# Shaping a nanobody against a cyanobacterial anti-sigma factor antagonist

The surface covered by this nanobody ran along the first β-strand of its target, an anti-sigma factor antagonist from Cyanobacteriota, and spread onto the helices beside it. The strand offered backbone hydrogen bonds, while the helices presented hydrophobic side chains bordered by glutamates.

Target sequence: MQLFRLTGLIDAFSEPAFRKVLTKCIEEGPQHLILDLSKIEFIDSSGLGVLVQLAKKVQDGGGTLQIVSNPRVTQTVKLVRLEKFLSLQPDLSTALANIETADSAGK

Starting nanobody: QVQLVESGGGMVQPGGSLRLSCAASGFTFSIAYMSWVRRAPGKGPEWVSDINAIVGSIYYADSVKGRFTISRDNAKNTLYLQMNSLKPEDTALYYCVKIGVGPGYTRYSWGQGTQVTVSS

Here is the predicted structure of the unmutated complex.
């Protein structure tokens, strides 16, 4: 399992470096991945697009992506109707529990 | 690829002792920032102890100070947690964690965990 805690901003300026690191992690093999965004101050449409692309890549590889959110990030995701494509969780404990369930299912 | 394999968990009575081991590979162990994290049933993760190889600093959560000792053996690429005077509250799944700091993020690579159960 891999956990990434991000700070600051996720926007068109910052997302290329973030995307590169996470893409490399996913390509190392099937991953149970948590992105902890609880400390993120802002996310724009470029950042949201990267999250959806990473979620699809993890799922296509047979892994699991869980996102620990905050009220601002959750509001932004819901405003653009992306909540069905992202597994947003209120805290790390819930995200961990969901990964354990996926592990037991053998996927 | 980072690999971390925990062992040494089990069932023990209150006041007993256990030593957890974490076999590490896929990175330079001797300079790594390592931690033990535990998760009790129905609770979130608790950061029990950290060891920073480069500066030699060690951290313990208040709940385990004086009872638990983190250590490592660079020749064996192994991290240890000596747990003494165990209490029922120490019952949890214990994870070995490698901590990597990057620009704008922190990466935590976790093992599978080893179960510790403290009961009468």
């Amino acid at each position: 399992m891999q956990l990434f805690r991000l700070t600051g901003l996720i926007d068109a300026f910052s997302e290329p470096a973030f995307r590169k690191v996470l893409t490399k992690c996913i390509e190392e093999g099937p991953q149970h991945l948590i992105l902890d965004l609880s400390k993120i101050e802002f996310i724009d449409s470029s950042g949201l697009g990267v999250l959806v692309q990473l979620a699809k890549k993890v799922q296509d590889g047979g892994g699991t992506l869980q996102i620990v959110s905050n009220p601002r990030v959750t509001q932004t995701v819901k405003l653009v109707r992306l909540e069905k494509f992202l597994s947003l969780q209120p805290d790390l404990s819930t995200a961990l529990a969901n990964i354990e369930t996926a592990d037991s299912a053998g996927k | 690829q980072v690999q971390l394999v925990e062992s040494g968990g089990g069932m023990v009575q209150p006041g007993g002792s256990l030593r957890l081991s974490c076999a590490a590979s896929g990175f330079t162990f001797s300079i790594a920032y390592m931690s033990w994290v535990r998760r009790a049933p129905g609770k979130g993760p608790e950061w029990v102890s950290d060891i920073n190889a480069i500066v030699g600093s060690i951290y313990y959560a208040d709940s385990v100070k004086g009872r638990f000792t983190i250590s490592r053996d660079n020749a064996k690429n192994t991290l240890y947690l000596q747990m003494n005077s165990l209490k029922p509250e120490d019952t949890a799944l214990y994870y070995c964690v490698k901590i990597g700091v990057g620009p704008g993020y922190t990466r935590y690579s976790w093992g599978q965990g080893t179960q510790v159960t403290v009961s009468s």

Residues are numbered sequentially along each chain, not by an antibody scheme. All structures and binding outcomes here were computed predictions, with no experiment behind them.

In the starting model, the binder's third complementarity-determining loop (CDR3) and the framework just after it lay antiparallel to the target strand. Binder Gly104, Thr106, Tyr108 and Trp110 paired backbone to backbone with target Thr7, Arg5, Leu3 and Met1, respectively. Between them, Tyr105 and Arg107 reached across target Phe4 toward a helix. Framework residues Arg39, Lys43 and Pro45 met another helix near the target's C-terminus. This design was the first lead, and each variant was built on and compared with the current lead.

1. Once Ser57→Thr + Tyr108→Glu was adopted, the binder was predicted to bind the target more tightly. Glu108 kept the tyrosine's backbone bond and packing with target Leu3 and added a salt bridge to target Arg5, which lies on the same face of the strand. Position 57, in CDR2, had no lasting contact before or after. The new charge pair was the likelier cause, though neither mutation was tested alone. This variant became the current lead.

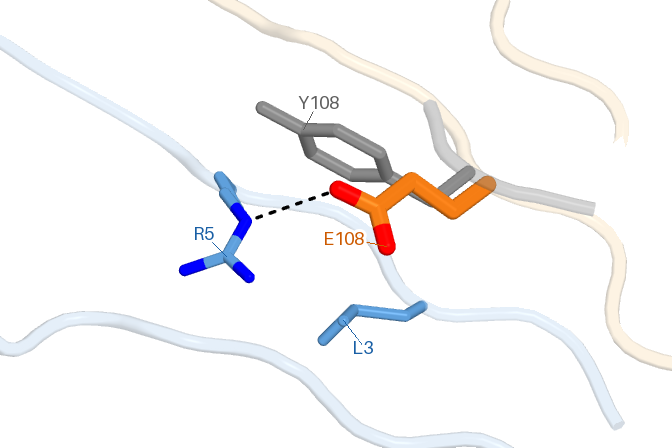
Tyr108→Glu beside target Leu3 and Arg5, with the old side chain in gray, the new one in orange and target residues in blue. Dashes in these pictures mark polar contacts in a single prediction; a bond that most other predictions lack is treated as absent in the text.

2. Introduced into the binder, Arg107→Ser + Glu108→Trp gave a predicted affinity that was severely compromised. In the lead, Arg107 hydrogen-bonded to target Gln2 and lay against Phe4 and Cys25. Serine has little of that reach, and tryptophan cannot form a salt bridge with target Arg5. The variant could not be placed reliably on the target, and either loss may have contributed.

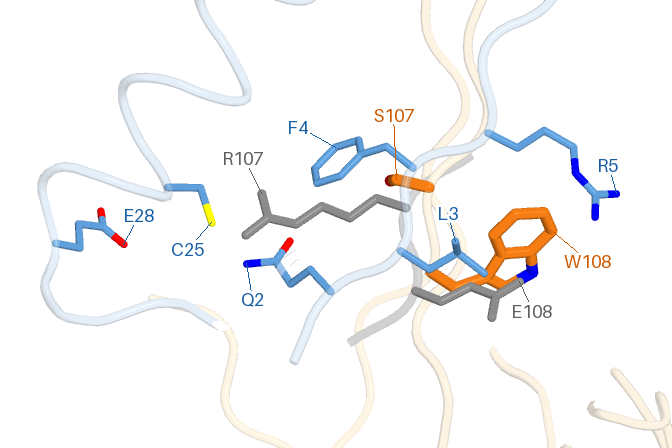
Arg107→Ser and Glu108→Trp with target Gln2, Leu3, Phe4, Arg5, Cys25 and Glu28.

3. Gly104→Ile + Ser109→Asn within CDR3 strongly disfavored modelled binding. Gly104 had made a backbone bond to target Thr7, and Ser109 a hydrogen bond to target Gln2. No trustworthy complex emerged, so it remained unclear whether the branched isoleucine or the longer asparagine was responsible.

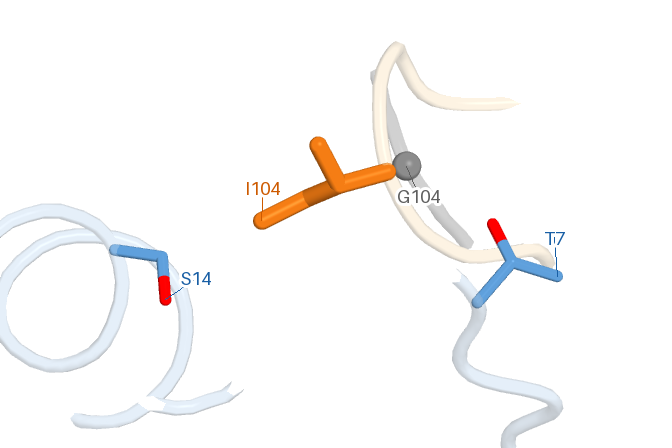
Gly104→Ile near target Thr7 and Ser14.

4. With Gly104→Tyr + Thr106→Trp + Glu108→Tyr in place, the binder was expected to bind more loosely. All three positions kept their backbone bonds. Tyr104 gained packing against target Phe13, Ser14 and Ala17, and binder Tyr105 reached target Phe18. However, the salt bridge to target Arg5 disappeared, and binder Trp110 lost its packing with target Leu3 and Leu96. The losses apparently outweighed the gains.

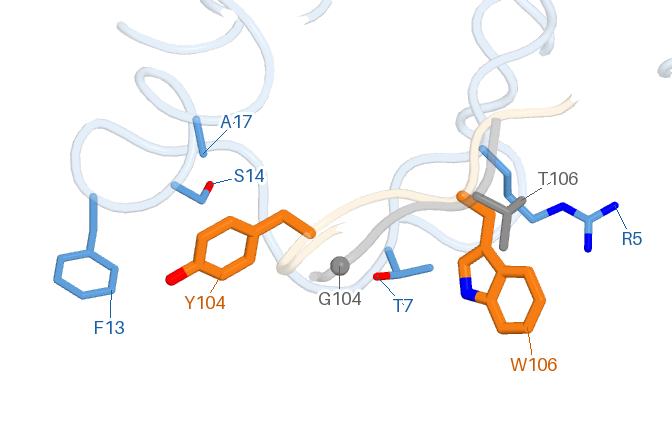
Gly104→Tyr and Thr106→Trp with target Arg5, Thr7, Phe13, Ser14 and Ala17.

5. Ala32→Ser + Tyr105→Phe + Thr106→Asp gave a much lower computed affinity. Ala32, in CDR1, had made no consistent contact, whereas Tyr105 had nestled against target Phe4, Leu6 and Val21, and Thr106 had paired with target Arg5. Aspartate might seem a natural partner for that arginine, but it generally suits a strand less well than threonine. With no dependable bound structure, the three effects could not be separated.

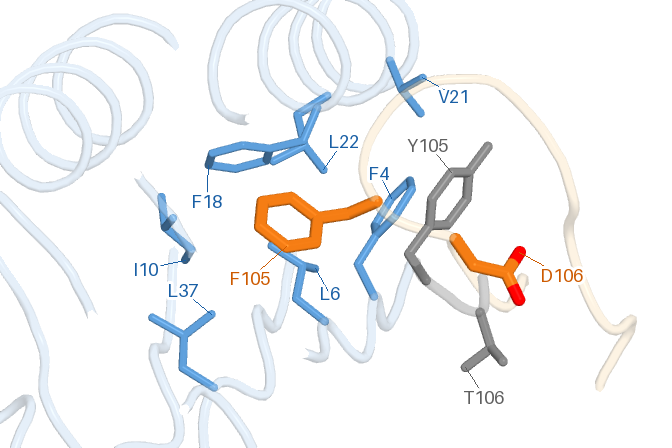
Tyr105→Phe and Thr106→Asp, overlaid on the lead's pose, among target residues including Phe4, Leu6, Phe18 and Val21.

6. In the binding loop, Arg107→Tyr + Glu108→Val weighed heavily against predicted binding. The model no longer settled on a convincing arrangement. The mutations removed both the arginine that spanned target Gln2, Phe4 and Cys25 and the negative charge that met target Arg5. Tyrosine and valine are both good strand formers, which suggested that strand preference alone was not enough here.

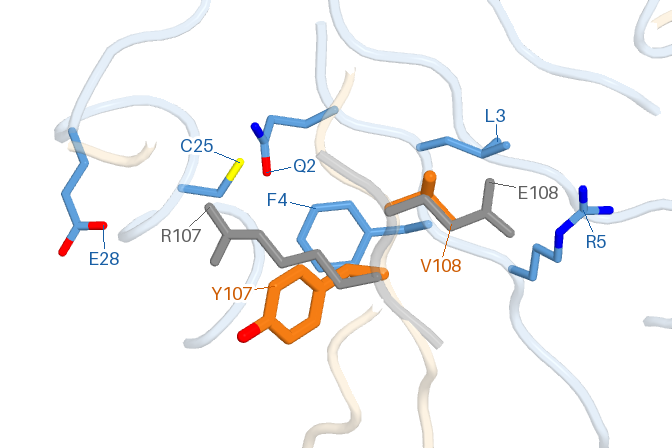
Arg107→Tyr and Glu108→Val, superimposed on the lead's pose, with target Gln2 through Arg5, Cys25 and Glu28.

7. Once it carried Tyr105→Trp + Glu108→Arg + Ser109→Gly, the binder was predicted to hold the target far more loosely. Its position became uncertain, leaving only chemical inferences. Arg108 would put a positive charge beside target Arg5, Trp105 would need more room against target Phe4 and Val21, and Gly109 would loosen the backbone where serine had bonded to target Gln2.

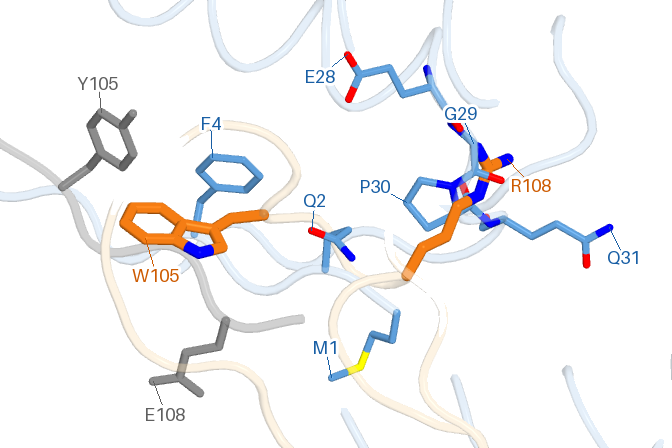
Tyr105→Trp and Glu108→Arg, laid onto the lead's pose, with target residues including Met1, Gln2, Phe4 and Glu28.

8. Introducing Tyr105→Phe + Thr106→Leu cut the modelled affinity sharply. Phenylalanine retained the ring that had rested on target Phe4, Leu6 and Val21, dropping only the hydroxyl. Leucine replaced a small, polar, β-branched residue opposite target Arg5. Mild as these changes looked, no credible binding mode remained, and the lead's contacts did not reveal which one mattered.

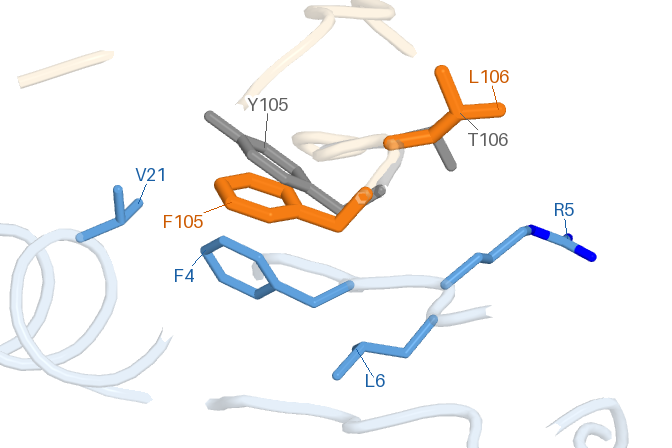
Tyr105→Phe and Thr106→Leu beside target Phe4, Arg5, Leu6 and Val21.

9. Gly104→Gln + Glu108→Thr strongly disfavored binding in the prediction. Threonine gave up the charge that paired with target Arg5, while glutamine added a flexible polar side chain where glycine had bonded to target Thr7. The resulting complex was too uncertain to show what either new residue did.

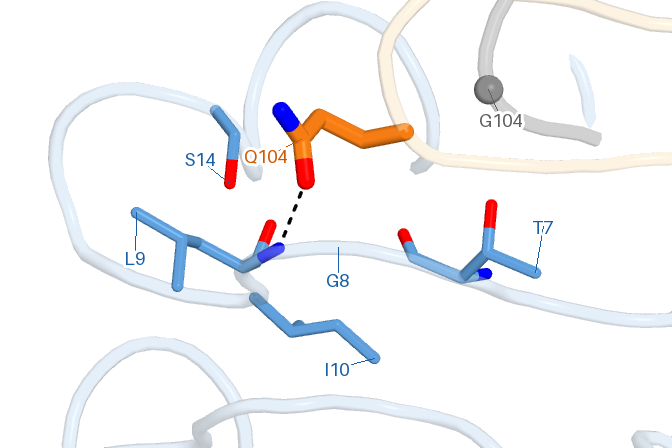
Gly104→Gln near target Thr7, Gly8, Leu9, Ile10 and Ser14.

10. With Thr106→Trp alone, the binder was expected to bind much more weakly. Threonine's contact with target Arg5 had been through the backbone, yet replacing its side chain left no well-defined complex. Threonine may have helped hold the loop extended. Trp106 had kept the backbone bond in variant 4, so its effect seemed to depend on its neighbors.

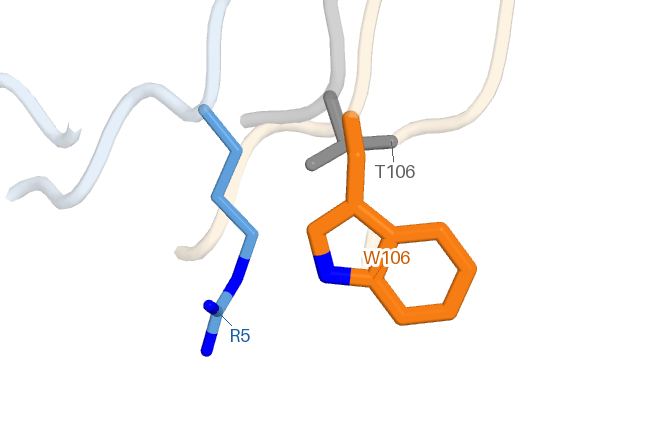
Thr106→Trp, overlaid on the lead's pose, opposite target Arg5.

11. Together, Gly104→Thr + Thr106→His + Glu108→Tyr gave a greatly reduced predicted affinity. These positions had paired with target Thr7, Arg5 and Leu3. Their backbone bonds remained chemically possible, but the binder could not be positioned with confidence. Losing both Thr106 and the Glu108 salt bridge was a plausible, unproven cause.

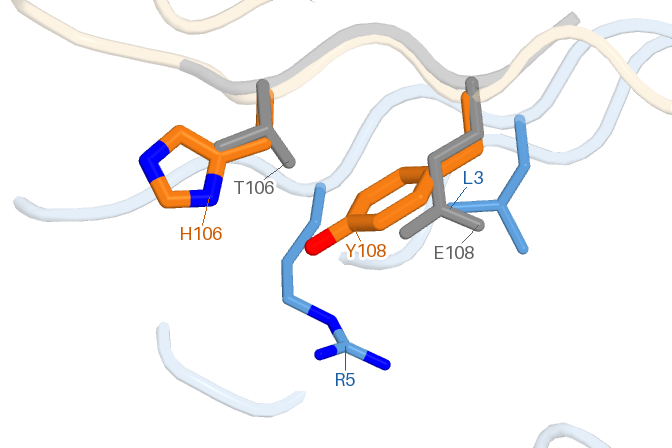
Thr106→His and Glu108→Tyr with target Leu3 and Arg5.

12. Gly104→Trp within CDR3 favored predicted binding. Tryptophan kept the backbone pairing with target Thr7, added a further hydrogen bond to that residue, and settled against target Leu6, Ala17, Phe18 and Val21. Its broad ring probably helped by covering a hydrophobic patch between strand and helix that glycine could not reach. As the only mutation, it earned the credit, and it joined Thr57 and Glu108 in the current lead.

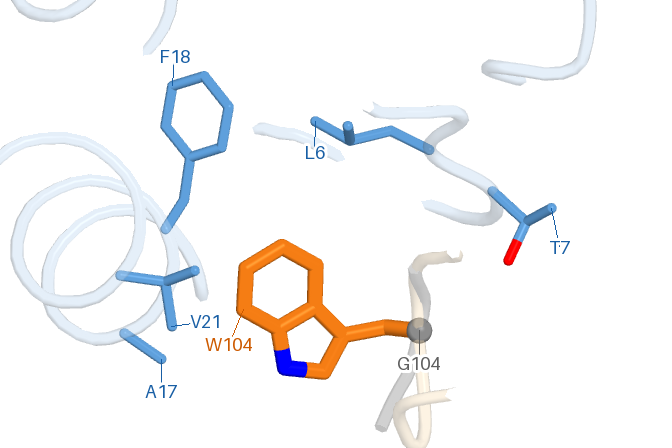
Gly104→Trp with target Leu6, Thr7, Ala17, Phe18 and Val21.

13. After Glu108→Ile, the binder was modelled as binding far more loosely. Isoleucine might have been expected to suit target Leu3, but it could not pair with target Arg5, and no reliable complex formed. The lost salt bridge was probably not the whole explanation, since the starting tyrosine had held its place without one.

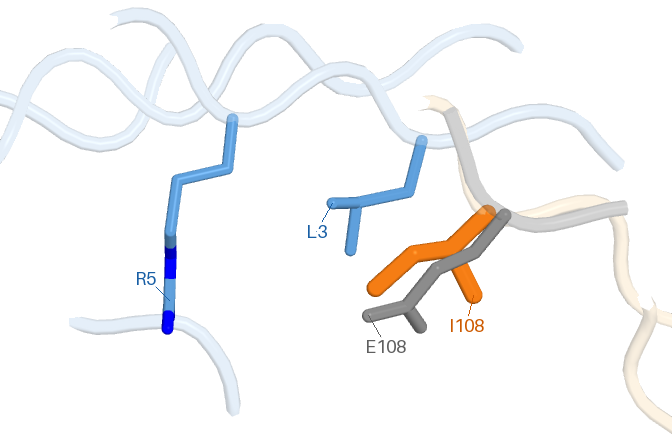
Glu108→Ile beside target Leu3 and Arg5.

14. Introduced into the lead, Trp104→Asn + Glu108→Asn left the computed affinity badly compromised. Asparagine is too small and polar to replace tryptophan against target Leu6, Ala17, Phe18 and Val21, and it lacks glutamate's charge for target Arg5. Both changes may have contributed, but the bound geometry was too doubtful to tell.

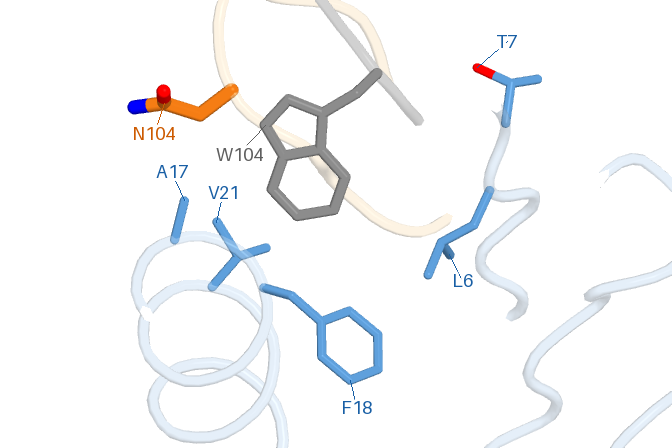
Trp104→Asn, superimposed on the lead's pose, with target Leu6, Thr7, Ala17, Phe18 and Val21.

15. Arg107→Tyr on its own strongly disfavored modelled binding. In the current lead, Arg107 hydrogen-bonded to target Gln2, lay along Phe4 and Cys25, and formed a salt bridge with Glu28. With tyrosine, the binder found no convincing placement. The site appeared to suit arginine's flexible hydrocarbon stem and charged tip, a combination that a neutral ring cannot supply.

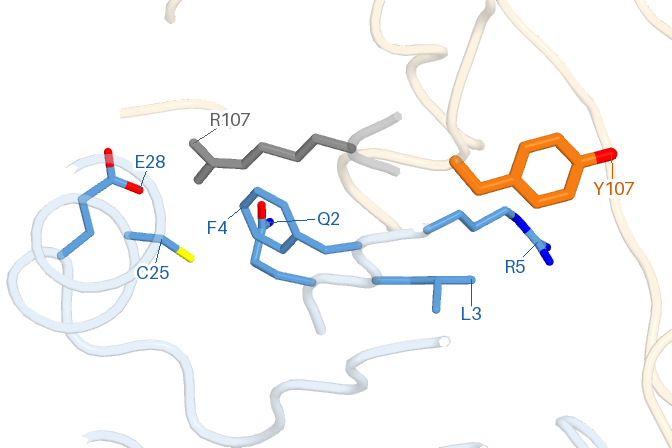
Arg107→Tyr, laid onto the lead's pose, with target Gln2 through Arg5, Cys25 and Glu28.

16. Once Arg107→Ala was made, the binder was predicted to bind much less tightly. Alanine still touched target Phe4 but lost Gln2, Cys25 and Glu28. The effect also spread, as binder Tyr105 lost its packing with target Phe4 and binder Ser109 lost its hydrogen bond to target Gln2. Arginine thus seemed to support its neighbors' contacts as well as its own.

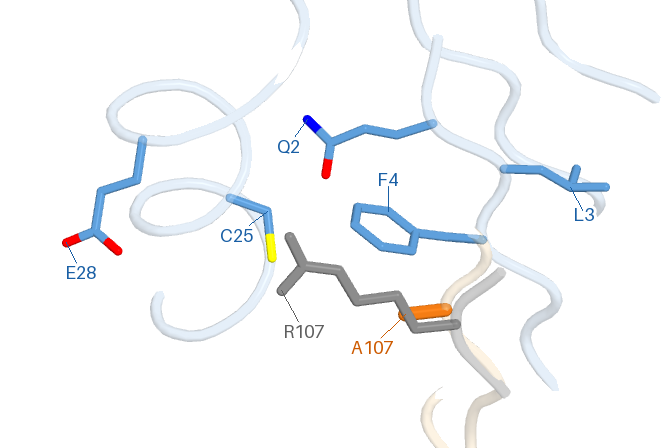
Arg107→Ala with target Gln2, Leu3, Phe4, Cys25 and Glu28.

17. Introduced into the binder, Ile99→Val + Gly100→Glu + Glu108→Tyr gave an improved predicted affinity. Binder positions 99 and 100 made no persistent target contact before or after. The restored Tyr108 kept the backbone bond and packing with target Leu3 but gave up the salt bridge to Arg5, and binder Tyr105 lost touch with target Leu6. These contacts did not explain the gain. An effect on loop shape was possible, but no mutation was isolated. All three were carried into the current lead.

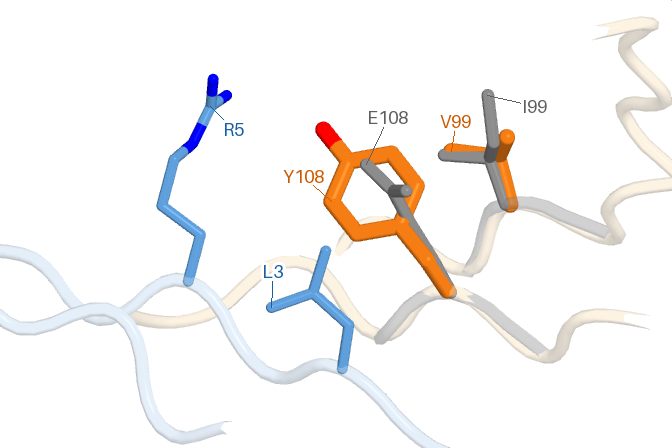
Glu108→Tyr and Ile99→Val, shown with target Leu3 and Arg5.

18. Trp104→Asn + Tyr105→Ala within the binding loop strongly disfavored computed binding. Asn104 kept the backbone pairing with target Thr7 but none of the tryptophan's packing. Ala105 only grazed target Arg5 and Leu6, whereas tyrosine had rested on Phe4 and Val21. Binder Arg107 also lost target Cys25 and Glu28. Without the two rings, the loop apparently lost its hold on the helix.

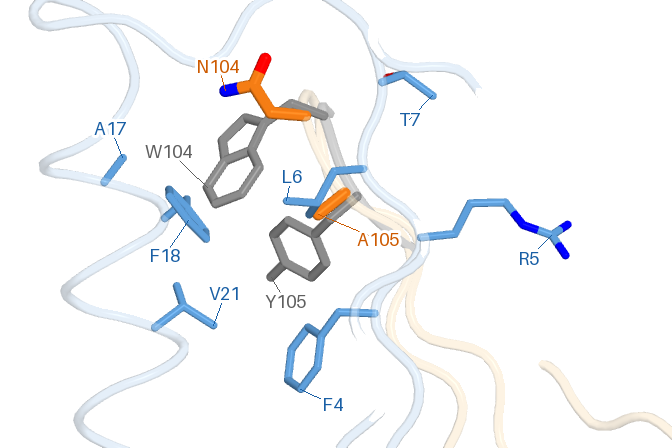
Trp104→Asn and Tyr105→Ala with target Phe4 through Thr7, Ala17, Phe18 and Val21.

The best design overall was variant 17. It was predicted to bind far better than the starting nanobody, although confidence in its modelled interface was only moderate. It differed from the start by Ser57→Thr + Ile99→Val + Gly100→Glu + Gly104→Trp, with position 108 back at tyrosine.

Final nanobody: QVQLVESGGGMVQPGGSLRLSCAASGFTFSIAYMSWVRRAPGKGPEWVSDINAIVGTIYYADSVKGRFTISRDNAKNTLYLQMNSLKPEDTALYYCVKVEVGPWYTRYSWGQGTQVTVSS

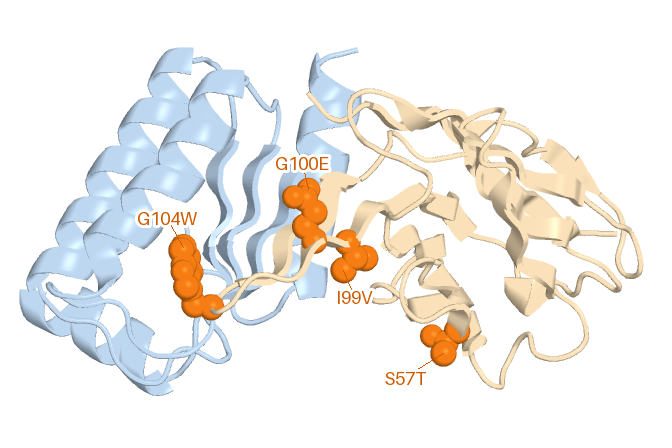
The final complex, with the target in pale blue, the binder in pale orange and side chains that differ from the start as orange spheres.

Against this target, the predictions favored an extended CDR3 that paired with the first strand through binder positions 104, 106, 108 and 110. In the final model, binder Ser109 also bonded to target Gln2, and Trp110 covered target Met1 and Leu3. The framework held the C-terminal helix, with Pro45 against target Leu92 and Leu96 and Arg39 salt-bridged to the target's Glu100.

Among side chains, the predictions most clearly favored tryptophan at 104, covering target Leu6, Ala17, Phe18 and Val21, and arginine at 107, spanning target Gln2, Phe4, Cys25 and Glu28. They also favored keeping a compact threonine at 106 and tyrosine at 105, though the latter was never changed alone. Position 108 accepted glutamate or, in some backgrounds, tyrosine against target Leu3, so the salt bridge to Arg5 appeared optional. The changes to avoid, by these predictions, were a short or aromatic residue at 107, isoleucine at 108, tryptophan at 106, and combinations that stripped the rings from 104 and 105.